# Minibinder variants against a helix-turn-helix transcriptional regulator

The target is a helix-turn-helix transcriptional regulator from Bacteroidales.

Target sequence: MALKIREVAKSKGMTMAEIAEKLGINPITLSQSLNGNPTLSRLTEVANVLEVDVSELFVQAKAEEKEVHGCLFIDGKSVVVNNKDELLSLAESLEKE

Starting binder: SNIINFVMKNFDNEEKMDEIIAVLYNYLRDAIKKGDKKEIKEAVDAARAFLLWNKGEFAEEMSEEDIAALRSGDPEKILKVLEKLAKKRGVKL

Folding the sequences together gives this model.
Amino acid sequence: MALKIREVAKSKGMTMAEIAEKLGINPITLSQSLNGNPTLSRLTEVANVLEVDVSELFVQAKAEEKEVHGCLFIDGKSVVVNNKDELLSLAESLEKE
Amino acid sequence: SNIINFVMKNFDNEEKMDEIIAVLYNYLRDAIKKGDKKEIKEAVDAARAFLLWNKGEFAEEMSEEDIAALRSGDPEKILKVLEKLAKKRGVKL
């Protein structure tokens, strides 16, 4: 997993210098500890300062889509949908008819 | 040192980034010339910390190879990254 701590800090209006000050360490030390393999303890400290959950510091995989799957009978034919996009596409095609 | 304190005070100050590049370049260059292992480590640590945190500000000026150089900790390679950034940004060294 990749980190997006700078982006989260920016969205909260906080700089590295301000985060480091609240943690009682210098910005060089904080930046170094966040490069590579930061400890869970350090990430938790940063998350607390930024008032976010630790999970918000990580680059997320694509947001989980709502699970949609099923089979519909339309005009005497079966149509399988395996996700939300397929359901929406099917609905759109029916409206155009 | 006064240079390290300047970098820490202005760590993500967008108005000071070019000045930080110049002072880090000169500090690291001079440390390498002197063979001062302590100053070299300080300059390398400061340069890596500053550039990796702010890499989004330099996204068009730093390549994947430059990022790898920063992570390597090699003083000569990091000096070249600083020089490259200064040249691309019009920073006087």

All structures and binding outcomes here are computed predictions, with no affinity measurements behind them.

## 1. Round with D12N and D45I

Binder loop residue D12 contacts target T15 and M16, hydrogen-bonding to the M16 backbone, while D45 in helix 3 hydrogen-bonds to target Q32. D12N and D45I give what is likely a far poorer binder than the starting design, which remains the running best. No reliable pose emerges. N12 lacks the negative charge and I45 cannot form side-chain hydrogen bonds, so either could be responsible.

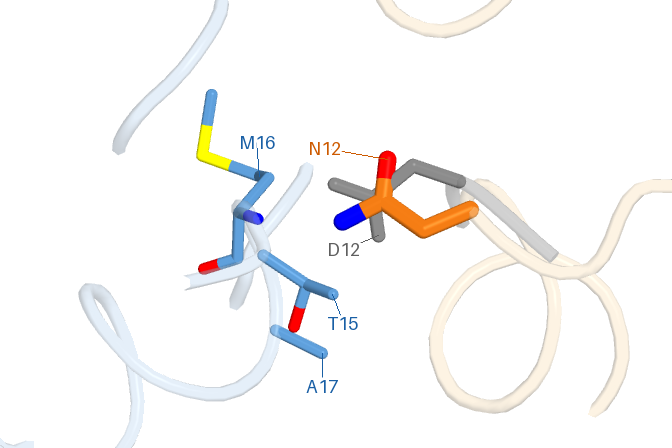
D12N overlaid on the earlier pose near target T15, M16 and A17, with the old side chain gray, the new orange and target residues blue. Each close-up shows one of several predicted models, with close polar atoms joined by dashes; the description keeps to bonds found in a majority of the models.

## 2. Round with D45N and E57R

In binder helix 3, D45 bonds to target Q32 and E57 forms a salt bridge with target R6. Carrying D45N and E57R, the binder is predicted to bind far worse than the running best. Its placement becomes uncertain, plausibly because the charge reversal at 57 repels R6.

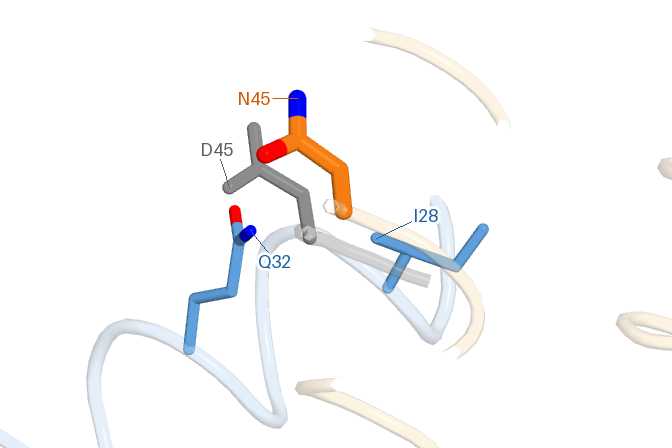
D45N with target I28 and Q32.

## 3. Round with I4T, A49L and E57R

Binder I4 in helix 1 grazes target I28. A49 in helix 3 rests on I28 and bonds through its backbone to target S31, and E57 pairs with R6. With I4T, A49L and E57R, predicted binding is about unchanged, and the running best stays. The pose differs, however: T4 meets target L40, L49 meets L40, V54, S55 and F58, and R57 has no stable partner. The tie therefore does not show that the original site tolerates these swaps.

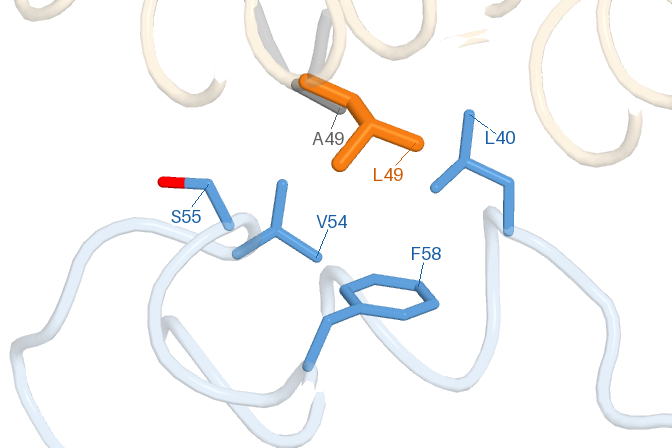
A49L with target L40, V54, S55 and F58, the old binder overlaid on the new pose.

## 4. Round with A46E and A49Q

Binder A46 and A49 both face target I28 from helix 3, A46 only lightly. A46E and A49Q likely make a much poorer binder than the running best. The model finds no dependable pose. Longer polar side chains may fit badly beside the hydrophobic I28.

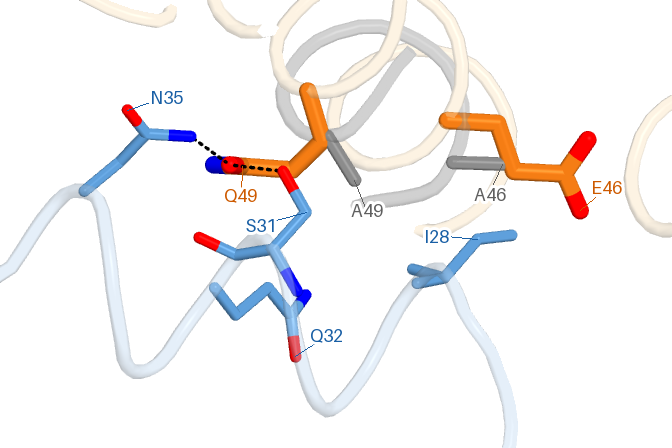
A46E and A49Q with target I28, S31, Q32 and N35.

## 5. Round with M8N and G56E

Binder M8 in helix 1 lies against target N26, P27 and I28, while G56 in helix 3 has no stable contact. Carrying M8N and G56E, the binder is expected to bind far better and becomes the running best. N8 keeps those neighbors and hydrogen-bonds to the I28 backbone, and E56 forms a salt bridge with target R6. Binder V7 also gains contact with I28, and D12 bonds to the target A17 backbone. Both swaps supply complementary polar groups, so either may contribute.

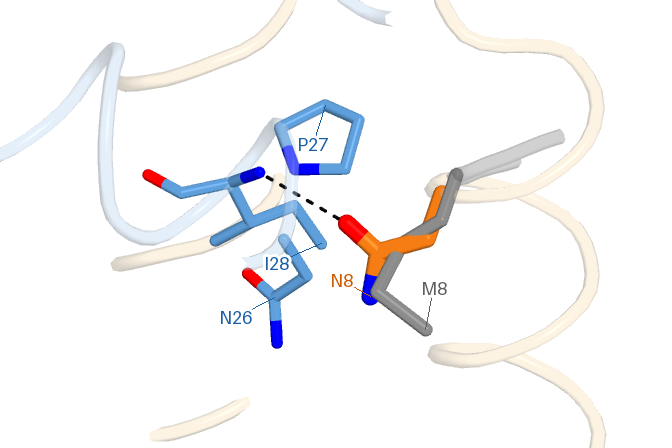
M8N with target N26, P27 and I28.

## 6. Round with V7I, D45N and R48M

Binder V7 touches target I28, D45 bonds to Q32, and R48 in helix 3 brushes N35. With V7I, D45N and R48M, predicted binding improves, giving a new running best. I7 stays on I28, N45 preserves the Q32 bond, and M48 lightly touches Q32 and N35. Binder I4 now settles against I28, and A49 against Q32. Closer packing may explain the gain, and position 45 appears not to need a charge.

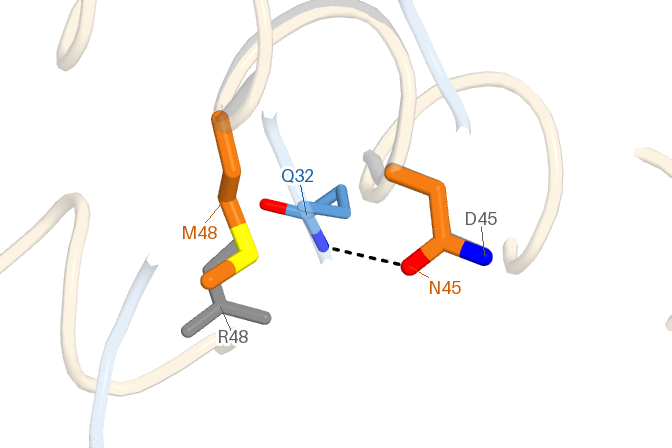
D45N and R48M with target Q32.

## 7. Round with L52F and E56R

Binder L52 in helix 3 contacts target N35, and E56 now only grazes R6. L52F and E56R likely give a poorer binder than the running best. F52 reaches target L34 as well as N35, and R56 pairs with target E7, but binder D12 loses its A17 bond. That loss, or a positive charge near R6, may outweigh the added contacts.

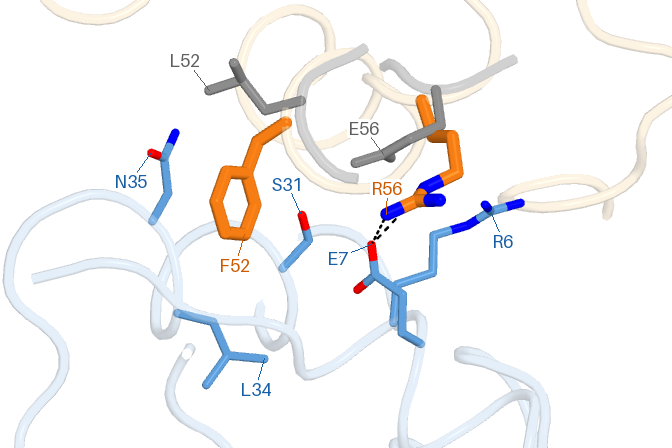
L52F and E56R with target R6, E7, S31, L34 and N35.

## 8. Round with N8S, D12Q and A49T

Binder N8 bonds to the target I28 backbone, D12 to the M16 and A17 backbone, and A49 sits against I28 and Q32. Carrying N8S, D12Q and A49T, the binder is predicted to bind far worse than the running best. No pose can be trusted. The swaps may misplace hydrogen-bonding groups at 8 and 12 or crowd position 49.

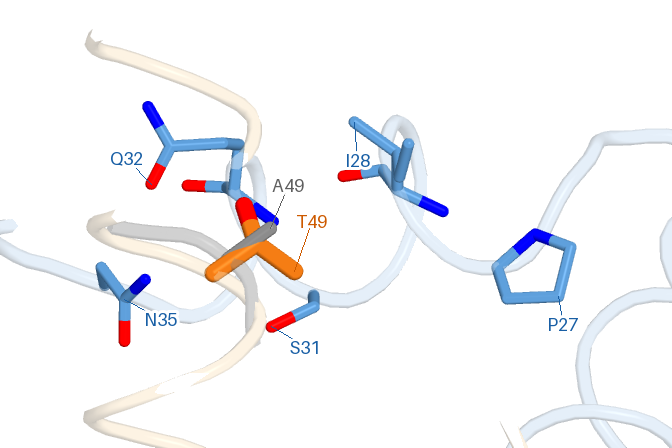
A49T overlaid on the earlier pose near target I28, S31 and Q32.

## 9. Round with I4L and F50Y

Binder I4 contacts target I28, whereas F50 in helix 3 has no stable target partner. With I4L and F50Y, computed binding improves, and this design becomes the running best. L4 only grazes I28, Y50 stays off the target, and binder F11 loses contact with S31. The contacts do not explain the gain.

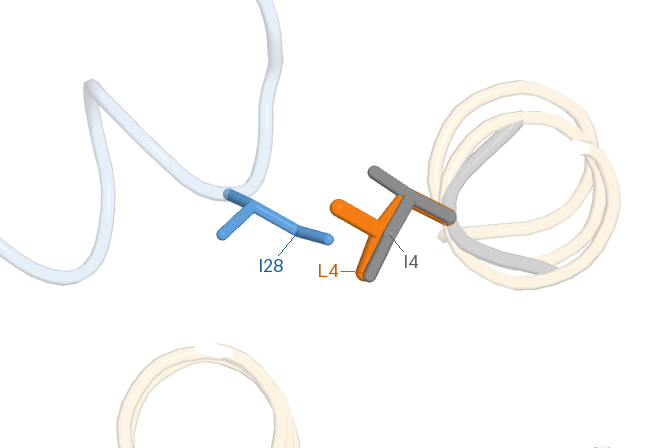
I4L with target I28.

## 10. Round with I20T and N54H

Binder I20 in helix 2 makes no lasting target contact, and N54 in helix 3 hydrogen-bonds to target R6. I20T and N54H leave the binder likely on par with the running best, which is kept. T20 remains uninvolved, H54 only brushes R6, and binder F11 regains S31. The N54 bond seems dispensable, perhaps because other binder residues hold R6.

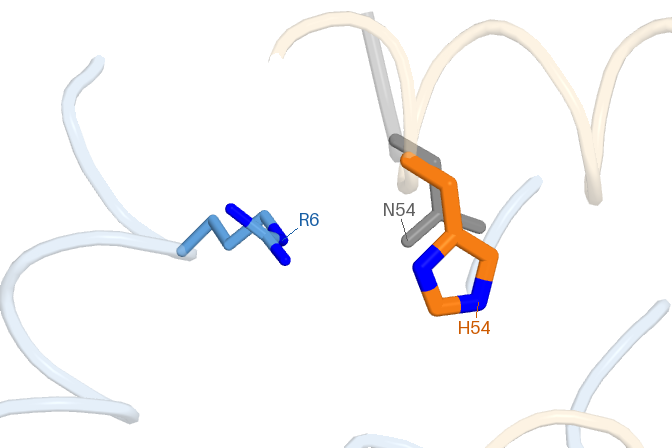
N54H with target R6.

## 11. Round with N8F and F11Y

Binder N8 bonds to the target I28 backbone, and loop residue F11 covers target M16, P27 and I28. Carrying N8F and F11Y, the binder is expected to bind much worse than the running best. Its position is unresolved. F8 trades a hydrogen-bonding amide for bulk and Y11 brings a hydroxyl to a hydrophobic patch, so either may interfere.

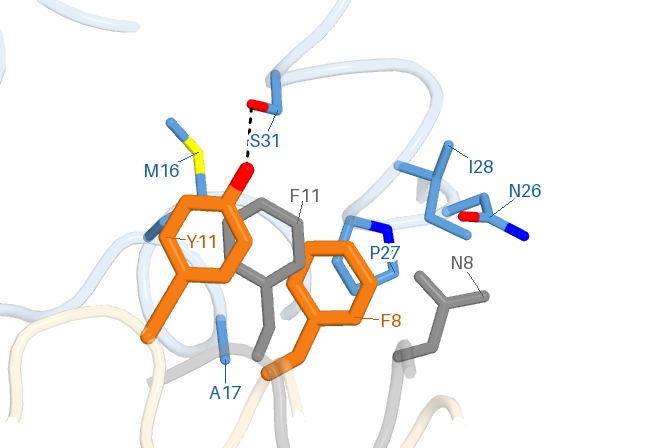
N8F and F11Y with target M16, N26, P27 and I28.

## 12. Round with E76K and K80R

Binder E76 and K80 in helix 5 have no stable target contacts. With E76K and K80R, predicted binding persists essentially unchanged, and the running best stands. Neither new residue engages the target, which probably explains the tie, although binder L4 moves against I28.

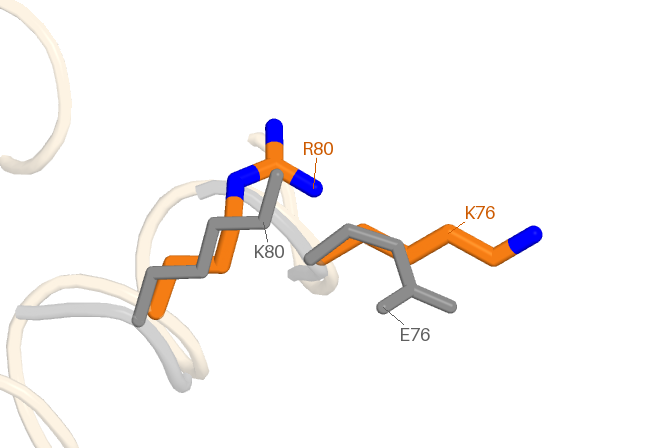
E76K and K80R, with no target residue close enough to draw.

## 13. Round with F11Y and W53Y

Binder F11 covers target M16, P27 and I28. W53 in helix 3 lies on target I5, R6 and M16, its backbone bonding to R6. F11Y and W53Y likely yield a far poorer binder than the running best. Y11 adds a hydrogen bond to target S31, but binder A49 loses its own, and Y53 no longer reaches I5. Reduced hydrophobic coverage or the displaced bond could be the cause.

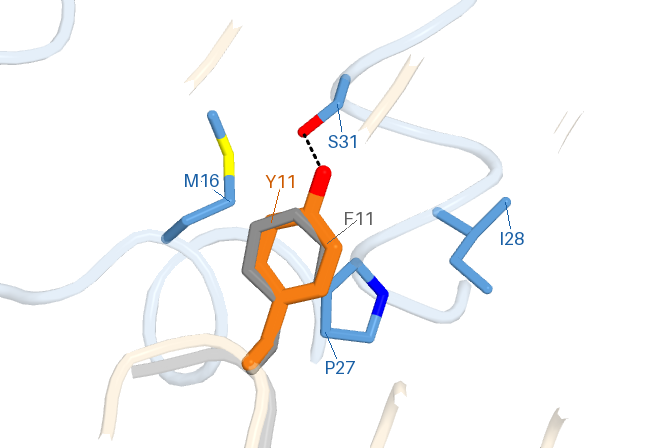
F11Y with target M16, P27, I28 and S31.

## 14. Round with K55R and K77R

Binder K55 in helix 3 and K77 in helix 5 lack steady target partners. Carrying K55R and K77R, the binder is predicted to bind like the running best, which is retained. Both arginines stay off the target, though binder F11 regains S31. Conserving charge outside the interface seems to matter little.

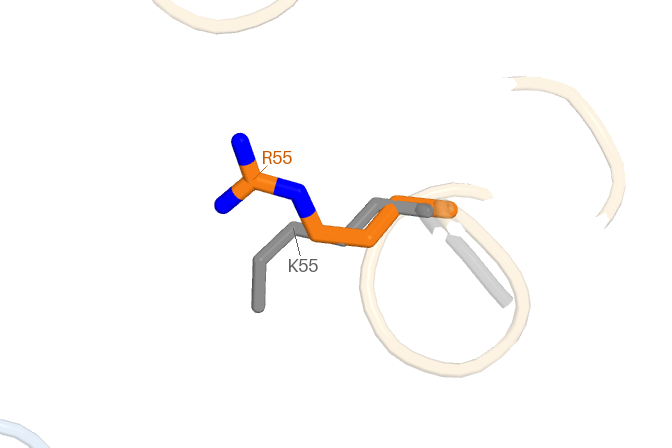
K55R, with no target residue close enough to draw.

## 15. Round with I7T, F11L and L52Y

Binder I7 and F11 both touch target I28, F11 also covers M16 and P27, and L52 meets N35. With I7T, F11L and L52Y, predicted binding deteriorates sharply relative to the running best. No credible pose results. Smaller side chains at 7 and 11 may weaken hydrophobic packing, though Y52 could also contribute.

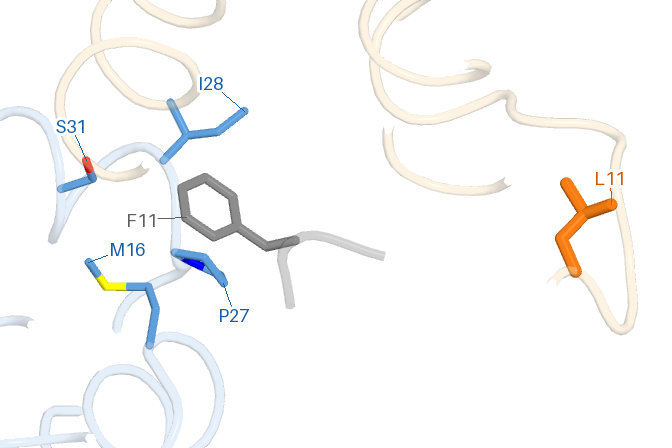
F11L overlaid on the earlier pose near target M16, P27, I28 and S31.

## 16. Round with L4W, D12Y and L52M

Binder L4 grazes target I28, D12 hydrogen-bonds to T15 and the M16 and A17 backbone, and L52 meets N35. L4W, D12Y and L52M likely make a far poorer binder than the running best. W4 has no stable contact and M52 keeps N35, while Y12 touches M16, A17 and P27 without hydrogen bonds. Binder F11 exchanges M16 for S31, A49 loses Q32 and W53 loses I5. Removing the aspartate's bonds plausibly loosens the wider interface.

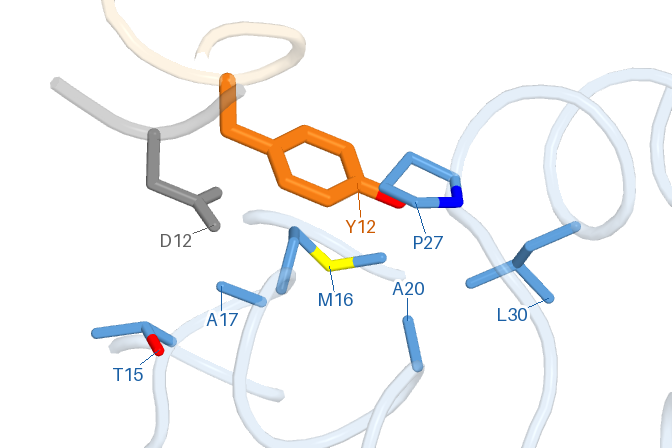
D12Y with target T15, M16, A17 and P27.

## 17. Round with I7L, A49F and E56Q

Binder I7 contacts target I28, A49 sits against I28 and Q32, and E56 pairs with R6 near the like-charged E7. Carrying I7L, A49F and E56Q, the binder is predicted to bind far worse than the running best. L7 keeps I28, F49 leaves it for S31, Q32 and N35, and Q56 merely brushes E7. Binder N45 and W53 lose their bonds to Q32 and R6, although E14 now pairs with R6, L4 meets I28 and F11 meets S31. The bulky F49 may shift helix 3, and the lost charge at 56 may also matter.

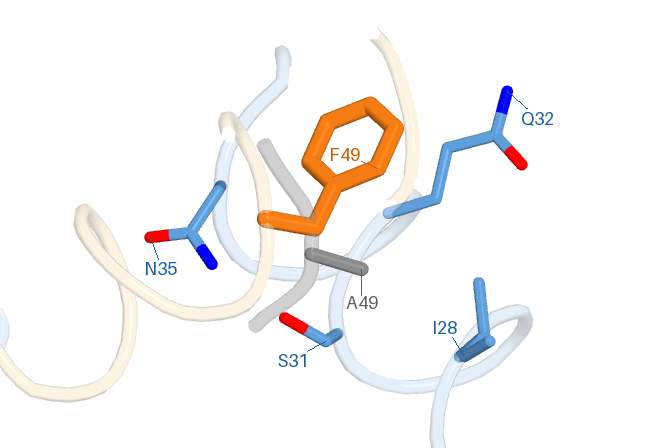
A49F with target I28, S31, Q32 and N35.

## Final design and what the predictions favor

The best design comes from round 9 and carries I4L, V7I, M8N, D45N, R48M, F50Y and G56E. It has a confidently modelled interface and is predicted to bind far better than the start.

Final binder: SNILNFINKNFDNEEKMDEIIAVLYNYLRDAIKKGDKKEIKEAVNAAMAYLLWNKEEFAEEMSEEDIAALRSGDPEKILKVLEKLAKKRGVKL

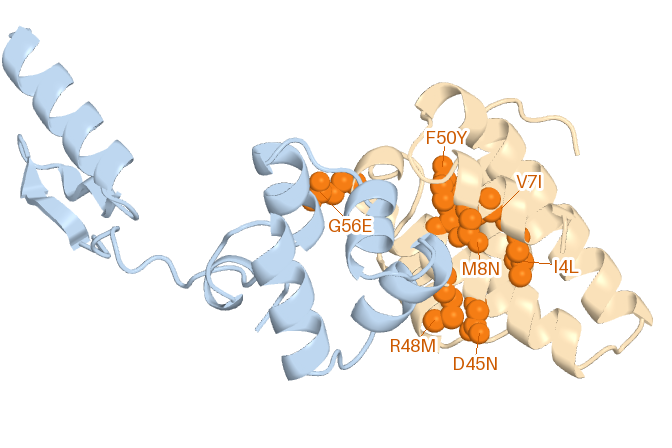
The final complex, with the target pale blue, the binder pale orange and side chains differing from the start as orange spheres.

Because every round combines swaps, preferences at single positions are inferences. The predictions favor hydrophobic coverage of target I5, M16, P27 and I28 by binder I7, F11 and W53, with a small alanine at 49 and L52 beside target N35. They also favor short polar side chains: N8 for the target I28 backbone, D12 for T15 and the M16 and A17 backbone, and asparagine or aspartate at 45 for Q32. Target R6 appears best matched by glutamates at binder 56 and 57, while the tested swaps at 20, 54, 55, 76, 77 and 80 make little difference.

The changes to avoid, on these predictions, are enlarging binder residue 49, replacing D12, F11 or W53, placing an aromatic ring at 8, and putting positive charge opposite target R6.